Designing a minibinder against FliW

Target, the bacterial flagellar assembly factor FliW: MQLTGTRFGAMEYREQDRITLPEGLVGMPNLRQFLIADFEEKVPFRWLQSVDDPSVGFLIAEPALFEPEFSLGLTESDLRGLDVSDPEELGVFVLCTFRGSWQETTGNLMGPVLVHAGSRRGRQVIVEDSGYSTHEPLRALLSGEELEAVQRKVSQTARRQAAVESIG

Starting binder, 71 residues in four helices: SESMFEIFLYLIVSIHKKFGVSLEELIKEFFGPNEEDFENFAKQLGLEVTAEQFYQALLEMLEEMLKEEEQ

A model of the two together, with the target as the first chain:
């Protein structure tokens, strides 16, 4: 099956790849069918794609990317409708928001999305009075060595660009 | 541990490979789209380069990462 009109063009999927959020997302209760696209292992992000509205999708990540000490106290009400006997089978994700650069990327740690892979059902829960925010900043950043390497590569490219322009 | 900047570049490469979106479009989505956005990012990194130079450096780094993954 093919989903067209997404931010990334067309996405191929199988019916068994669908994830159902019976209550949708906060503010979008009518978006109930989703896909999750995985990336390569070294990439700590995934893509949550609405099937109901192809223009709607989110970068998602595990909460530890933003807060290593993240802890979620789940109640039976939080698990209602997930058809799970064991909360250890749950994936926990936070929606990420971009502001045009990774420096402005934030995670909604107040509203994590729970997904059970076996039942293929999920729910967005609200973590009240946790001290978490809807805009937790992405943790830092470049090390001194990594920053120097980036600066070196950029400087090398700039010197090559200047040389090409002087020749041409 | 890997830097978040490097992880972000890997994300761009992964989106490109998985969905076929051009590296140029992805650079603009994540670092732009305006020249001011590129200049601000370069300045925060301590770089004295133009937006075009920074853009070209990002493109070269992503192209190198693509070559490394084909091994």
């Amino acid at each position: 099956m093919q989903l067209t009109g997404t931010r990334f063009g067309a996405m191929e999927y199988r019916e068994q790849d669908r994830i159902t959020l019976p209550e949708g997302l906060v503010g979008m209760p009518n978006l109930r069918q989703f896909l999750i696209a995985d990336f390569e292992e070294k990439v700590p992000f995934r893509w949550l794609q609405s099937v109901d509205d192809p223009s709607v999708g989110f970068l998602i990540a595990e909460p530890a990317l933003f807060e290593p000490e993240f802890s979620l106290g789940l109640t039976e009400s939080d698990l209602r409708g997930l058809d799970v006997s064991d909360p250890e089978e749950l994936g926990v994700f936070v929606l990420c928001t971009f502001r045009g650069s990774w420096q402005e990327t934030t995670g909604n740690l107040m509203g994590p999305v729970l997904v059970h892979a076996g039942s293929r059902r999920g729910r967005q829960v609200i973590v009240e009075d946790s001290g978490y925010s809807t805009h937790e900043p992405l943790r830092a950043l470049l090390s001194g060595e990594e920053l120097e390497a980036v600066q070196r590569k950029v400087s090398q490219t700039a010197r090559r660009q200047a040389a090409v322009e002087s020749i041409g | 541990s890997e830097s978040m900047f490097e992880i972000f570049l890997y994300l761009i490469v992964s989106i490109h490979k998985k969905f076929g979106v051009s590296l140029e479009e992805l650079i603009k989505e994540f670092f732009g789209p305006n020249e001011e956005d590129f200049e601000n990012f370069a300045k925060q990194l301590g770089l004295e380069v133009t937006a075009e130079q920074f853009y070209q450096a990002l493109l070269e780094m992503l192209e190198e990462m693509l070559k490394e993954e084909e091994q």

The site on FliW includes aromatic loop residues, among them Phe8, Phe39, Phe45, Phe98 and Trp102, and a helical stretch where Val150 and Val154 lie among charged side chains. All structures and outcomes here are computed predictions, untested by experiment. Each step makes substitutions in the parent, the best binder so far.

Are E2R, F5Y, K17Y and L26M deleterious to binding? Yes, they are predicted to be, and the parent stays. Binder Phe5 in helix 1 lies against target Trp102, Leu142 and Val150, while binder Lys17 pairs with target Glu40. Adding a hydroxyl to the first and removing the second's charge could both be costly, but the variant cannot be placed reliably, so the cause is uncertain.

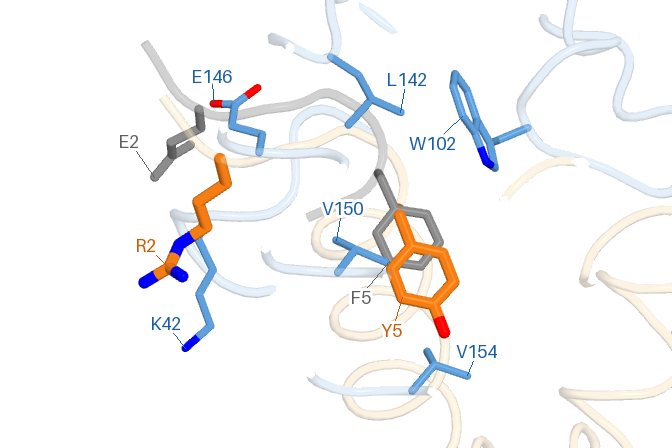
F5Y and E2R near target Lys42, Trp102 and Val150, with old side chains gray, new ones orange and target residues blue. Each close-up shows one of several predicted models, with close polar atoms joined by dashes; some don't hold up in repeat predictions, and the text doesn't count them.

How would you characterise the impact of F41D on the bound state? The modelled bound state is stabilised, and this becomes the parent. In helix 3, binder Phe41 rested against target Ser101 and Trp102, whereas aspartate hydrogen-bonds to Ser101. Binder Gln44 also settles against target Gln103. This loop edge seems to suit a small polar partner better than a ring.

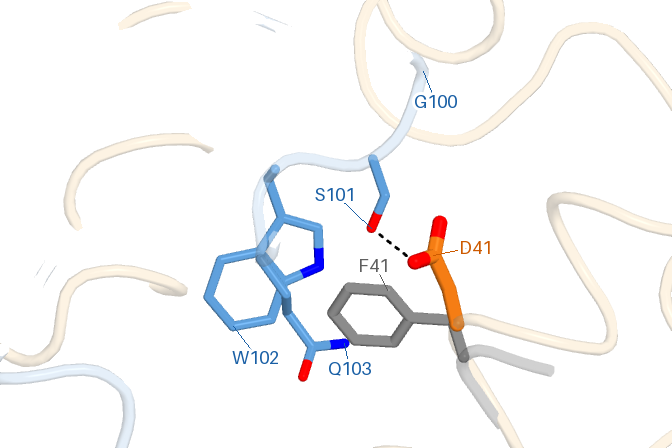
F41D beside target Ser101, Trp102 and Gln103.

Does F8D strengthen or weaken the complex? It greatly weakens the predicted complex and is dropped. Binder Phe8 in helix 1 nestles among target Phe45, Phe98, Trp102, Thr105 and Leu138. With aspartate no dependable binding arrangement emerges, probably because a charge is costly to bury in this largely nonpolar pocket and the ring's space goes unfilled.

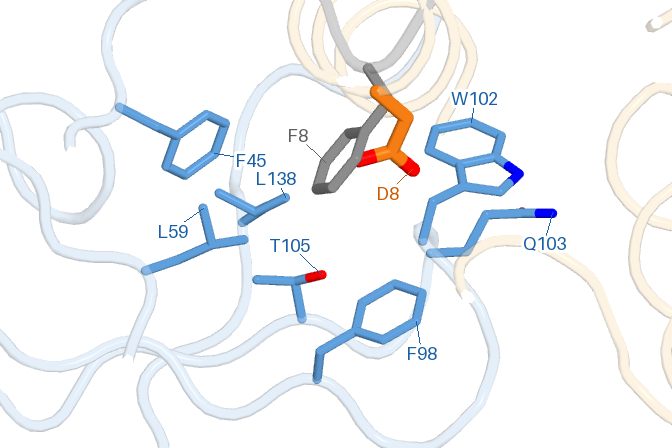
F8D, laid onto the parent's pose, among target Phe45, Phe98, Trp102 and Leu138.

What do L26M, E29K, F30H and D41Y do to the strength of the complex? Its computed strength falls sharply, so the parent stands. In the parent, binder Glu29 pairs with target Arg7, binder Phe30 meets target Phe98, and binder Asp41 bonds to target Ser101. Reversed charge, a more polar ring and renewed bulk could respectively disrupt these, though the variant's placement is too uncertain to tell.

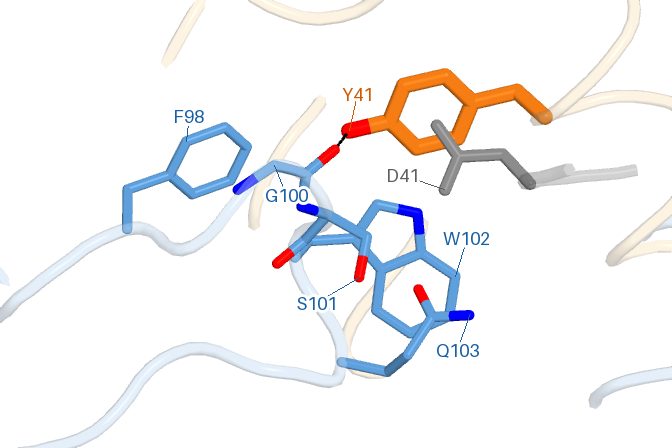
D41Y beside target Ser101, Trp102 and Gln103.

Do M4I and V49L harm binding? No, they are predicted to help, and both carry forward. In helix 1, binder Ile4 keeps methionine's contacts with target Leu138 and Ala140 and trades Leu65 for Trp102 and Leu142. Binder loop residue 49 shifts from target Val154 to Ala158, while binder Phe5 leaves target Leu142 and picks up Val154. A better hydrophobic fit is plausible, but neither substitution is tested alone.

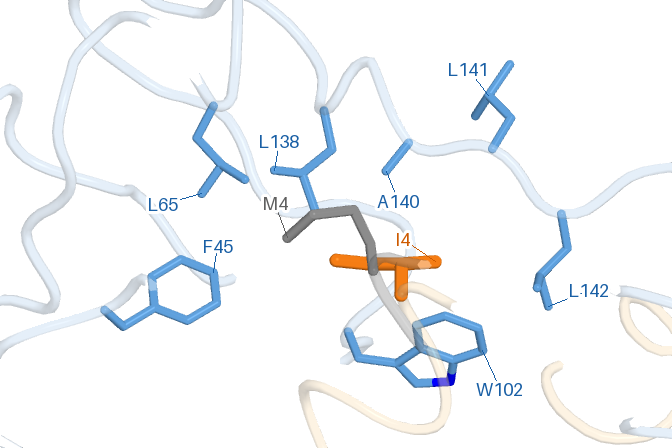
M4I among target Leu65, Trp102, Leu138 and Leu142.

How do I4V and M61R affect the bound state? It is destabilised in the prediction, and neither is kept. The smaller binder Val4 no longer reaches target Ala140 or Leu142. In helix 4, binder Met61 lay along target Lys153, Val154 and Thr157, but arginine finds no lasting partner, perhaps repelled by Lys153. Either loss of packing could explain the result.

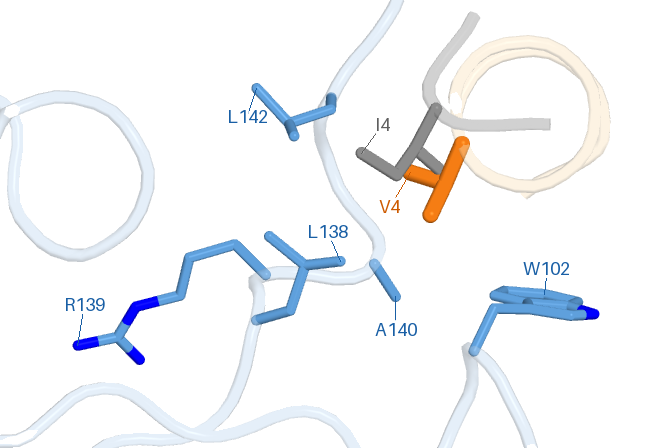
I4V near target Trp102, Leu138, Ala140 and Leu142.

Do S1Y and L47W strengthen or weaken the complex? They weaken the modelled complex and are discarded. Binder residue 1 has no settled contact either way. In a binder loop, Trp47 keeps target Gln151 but exchanges Val154 for Val150, and hydrogen bonds to target Lys42, Ser101 and Gln103 disappear elsewhere. The bulky ring may nudge the binder out of position.

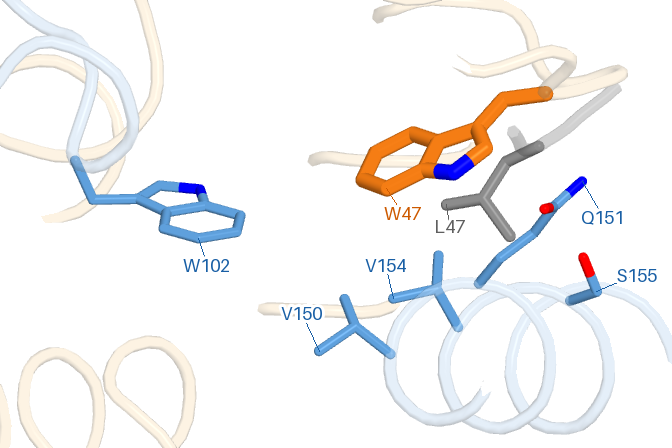
L47W beside target Val150, Gln151 and Val154.

What do F5Y, E6D and L45G do to the strength of the complex? They are predicted to reduce it greatly, and the parent stays. Binder Tyr5 loses target Val154, while binder Asp6 preserves the salt bridge to target Lys153. Glycine removes binder Leu45's packing against target Trp102 and Val150, and the backbone hydrogen bond to target Gln151 goes too. It may also loosen helix 3.

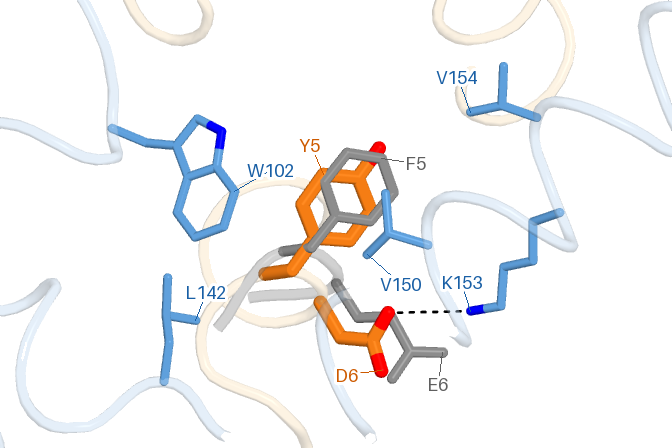
F5Y and E6D near target Trp102, Val150, Lys153 and Val154.

Are L47I and E69L deleterious to binding? No, they are computed to be neutral, and the parent is retained. Binder Ile47 touches target Gln151 and Val154 just as leucine does. Binder Leu69 removes a negative charge near target Glu40 but only grazes that residue, suggesting the repulsion matters little.

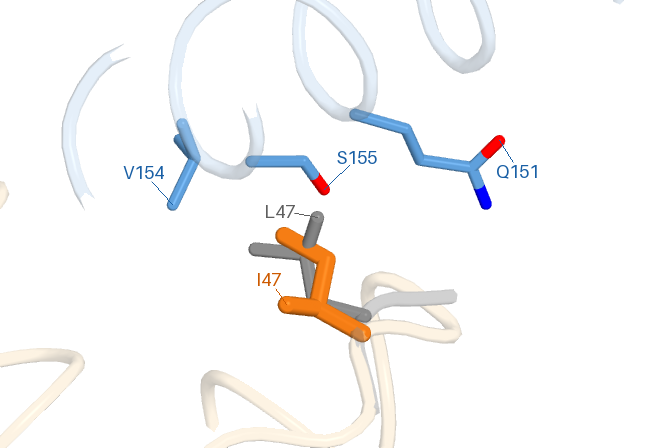
L47I beside target Gln151, Val154 and Ser155.

How would you characterise the impact of Q56K on the bound state? The predicted bound state is about as stable as before, so the parent stays. Binder Gln56 in helix 4 merely brushes target Gln161, whereas lysine forms a salt bridge with target Glu165. Such a pair may earn little because water competes for both charges.

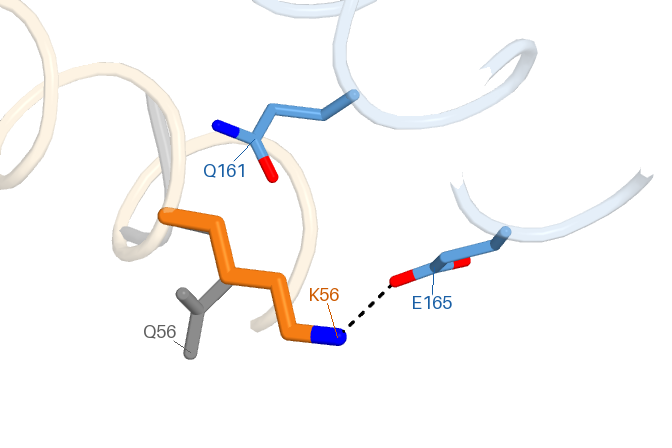
Q56K near target Gln161 and Glu165.

Do S3N, Y10H, Q56K and E60Q strengthen or weaken the complex? They strengthen the computed complex, giving a new parent. Binder Asn3 sits more firmly against target Leu142 and Glu146, and binder His10 stays on target Lys42 without tyrosine's hydrogen bond. Binder Lys56 pairs with target Glu165, while binder Gln60 keeps a hydrogen bond to target Gln161 but gives up the Arg160 salt bridge. Since Q56K alone is neutral, the gain probably needs at least one of the others.

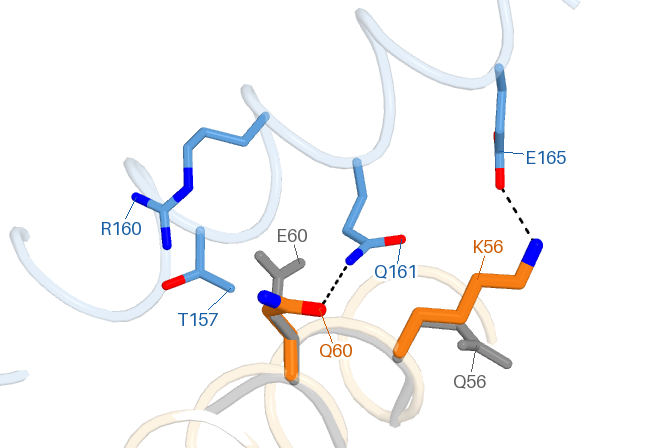
E60Q and Q56K along target Thr157, Arg160, Gln161 and Glu165.

What do N3Y, E6W, F30W and L45I do to the strength of the complex? They lower its expected strength and are dropped. Binder Tyr3 reaches target Trp102, Leu147 and Val150, while binder Trp30 and Ile45 retain the earlier contacts. However, binder Trp6 replaces the salt bridge to target Lys153 with packing, and binder Ile4 and Leu11 lose target Leu142 and Phe45, respectively. Added bulk may be displacing helix 1.

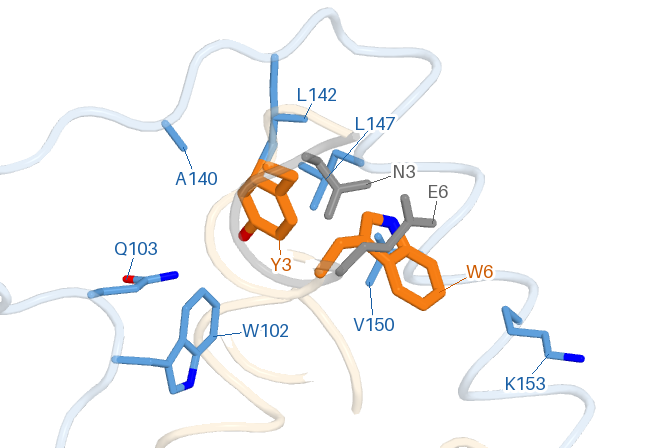
N3Y and E6W near target Trp102, Leu142, Val150 and Lys153.

Is Q44K deleterious to binding? No, it is predicted to be neutral, and it is not adopted. In helix 3, binder Gln44 hydrogen-bonds to target Gln103. Lysine instead leans on that residue and pairs with target Glu104, apparently an even trade of polar interactions.

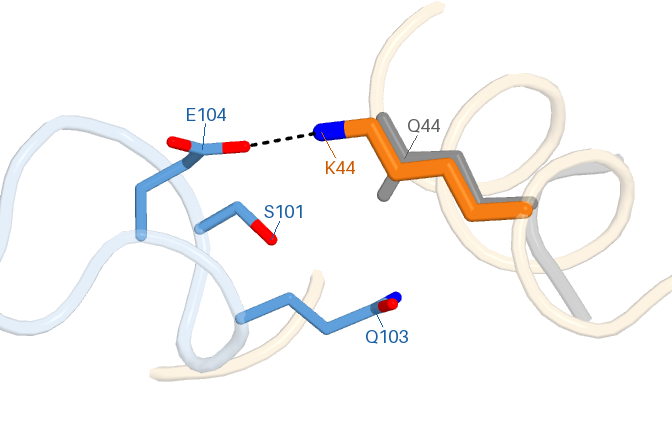
Q44K beside target Ser101, Gln103 and Glu104.

What is the impact of F5N and E6D on the bound state? The modelled bound state is strongly destabilised, and the parent stands. Binder Asn5 bonds to the backbone of target Glu146 but loses Val154, and binder Asp6 still pairs with target Lys153. Hydrogen bonds to target Ser101 and Gln103 vanish. Losing the ring from a nonpolar patch is a plausible cause, but E6D also accompanied the large setback with F5Y and L45G and may contribute.

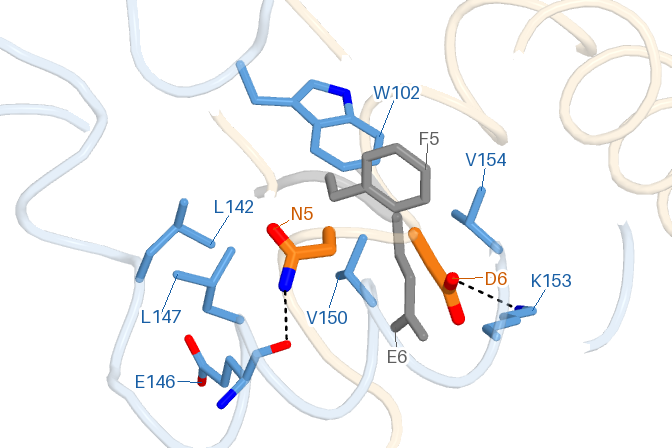
F5N and E6D near target Trp102, Glu146, Lys153 and Val154.

Do V21A, L26V and F54Y strengthen or weaken the complex? They are predicted to strengthen it, and all carry forward. Binder loop residue Ala21 adds a backbone hydrogen bond with target Phe8, which binder Val26 in helix 2 now contacts more fully. Binder Phe19 gains a backbone bond to target Ala10 and packing against target Ala37 and Trp47. Binder Tyr54 keeps target Val154. The smaller side chains may let the backbones approach, though no substitution is isolated.

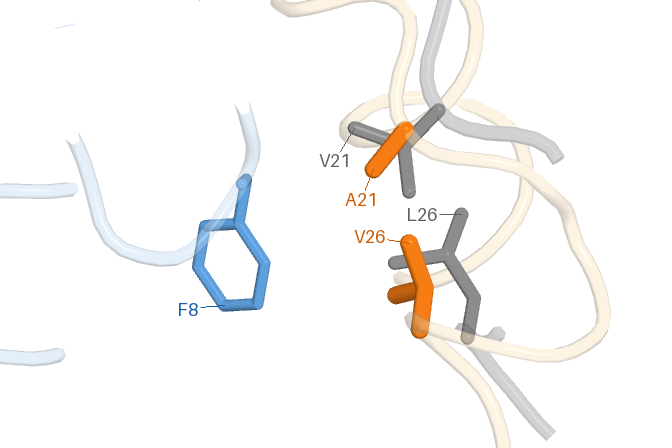
V21A and L26V beside target Phe8.

What do F8L, L11I, F31Y and E64Y do to the strength of the complex? Its predicted strength drops greatly, and none is kept. Binder Leu8 gains target Phe98 but loses Phe45 and Leu138, and binder Ile11 loses target Leu59. Binder residue 31 moves from target Trp102 to Phe98, and binder Tyr64 forfeits the salt bridge to target Arg160. Poorer filling of the hydrophobic centre is a likely contributor.

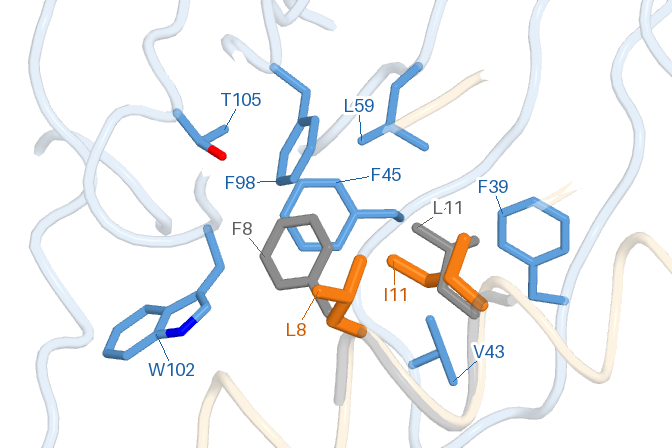
L11I and F8L among target Phe39, Phe45, Leu59 and Trp102.

Are E2D, I4F, E6R and E64K deleterious to binding? Yes, according to the prediction, and the parent stays. Binder Asp2 remains peripheral, while binder Phe4 exchanges target Leu138, Leu141 and Leu142 for Leu65 and Ala140. The charge reversals remove salt bridges to target Lys153 and Arg160 and leave binder Lys64 near the positive Lys153. Both shape and charge may be mismatched.

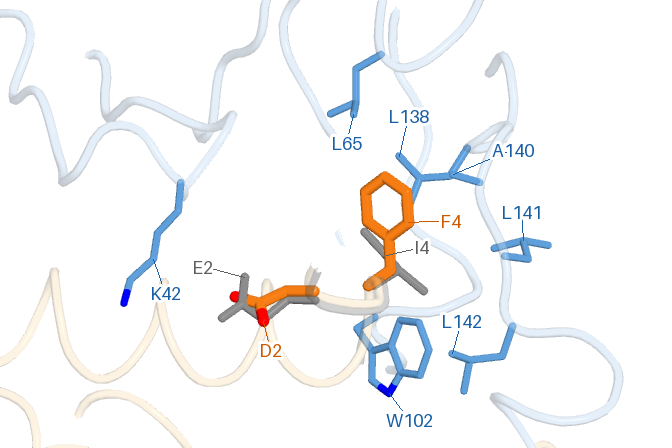
I4F and E2D near target Lys42, Leu65, Trp102 and Leu138.

How would you characterise the impact of E2L on the bound state? Its computed stability is essentially unaltered, and the parent is retained. Binder Glu2, in the opening loop, scarcely reaches target Lys42. Leucine rests against it, but this contact is probably too peripheral to matter.

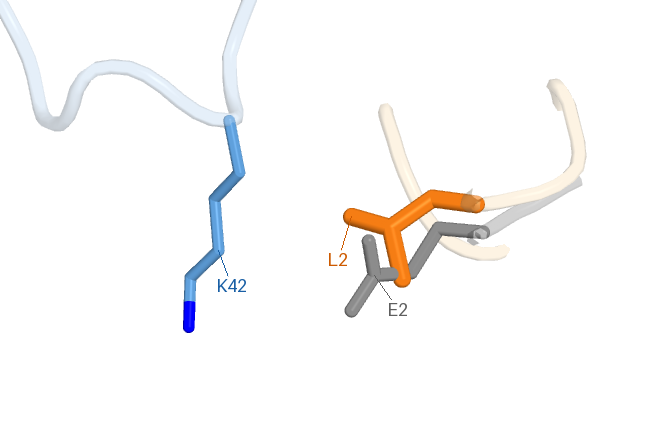
E2L beside target Lys42.

The best design overall carries S3N, M4I, Y10H, V21A, L26V, F41D, V49L, F54Y, Q56K and E60Q. It is predicted to be far better than the start, with a confidently modelled interface.

Its sequence: SENIFEIFLHLIVSIHKKFGASLEEVIKEFFGPNEEDFENDAKQLGLELTAEQYYKALLQMLEEMLKEEEQ

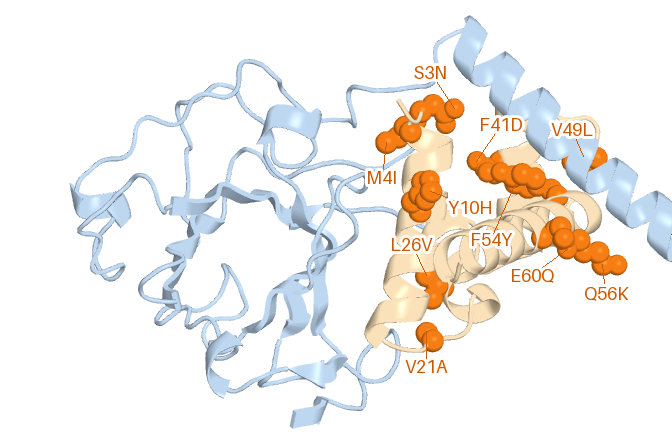
The whole final complex, with the target pale blue, the binder pale orange and side chains that differ from the start as orange spheres.

What does FliW want from a binder? The predictions favor a closely fitted hydrophobic face on helix 1. Binder Ile4, Phe5 and Phe8 gather around target Trp102, while binder Leu11, Ile15 and Phe19 cover target Phe39. They also favor aspartate over phenylalanine at binder position 41, where it can hydrogen-bond to the target's Trp102 loop. Evidence from grouped substitutions is less direct, but supports small nonpolar residues at binder positions 21 and 26, aliphatic side chains at 45, 47, 49 and 61 along the target helix, and glutamates at 6, 29 and 64 facing target Lys153, Arg7 and Arg160.

The clearest thing to avoid is aspartate in place of binder Phe8. Designs that shrink the central hydrophobic residues, crowd them with larger rings or reverse those glutamates' charges also fare worse in the predictions, while an extra salt bridge or contact at the rim brings little by itself.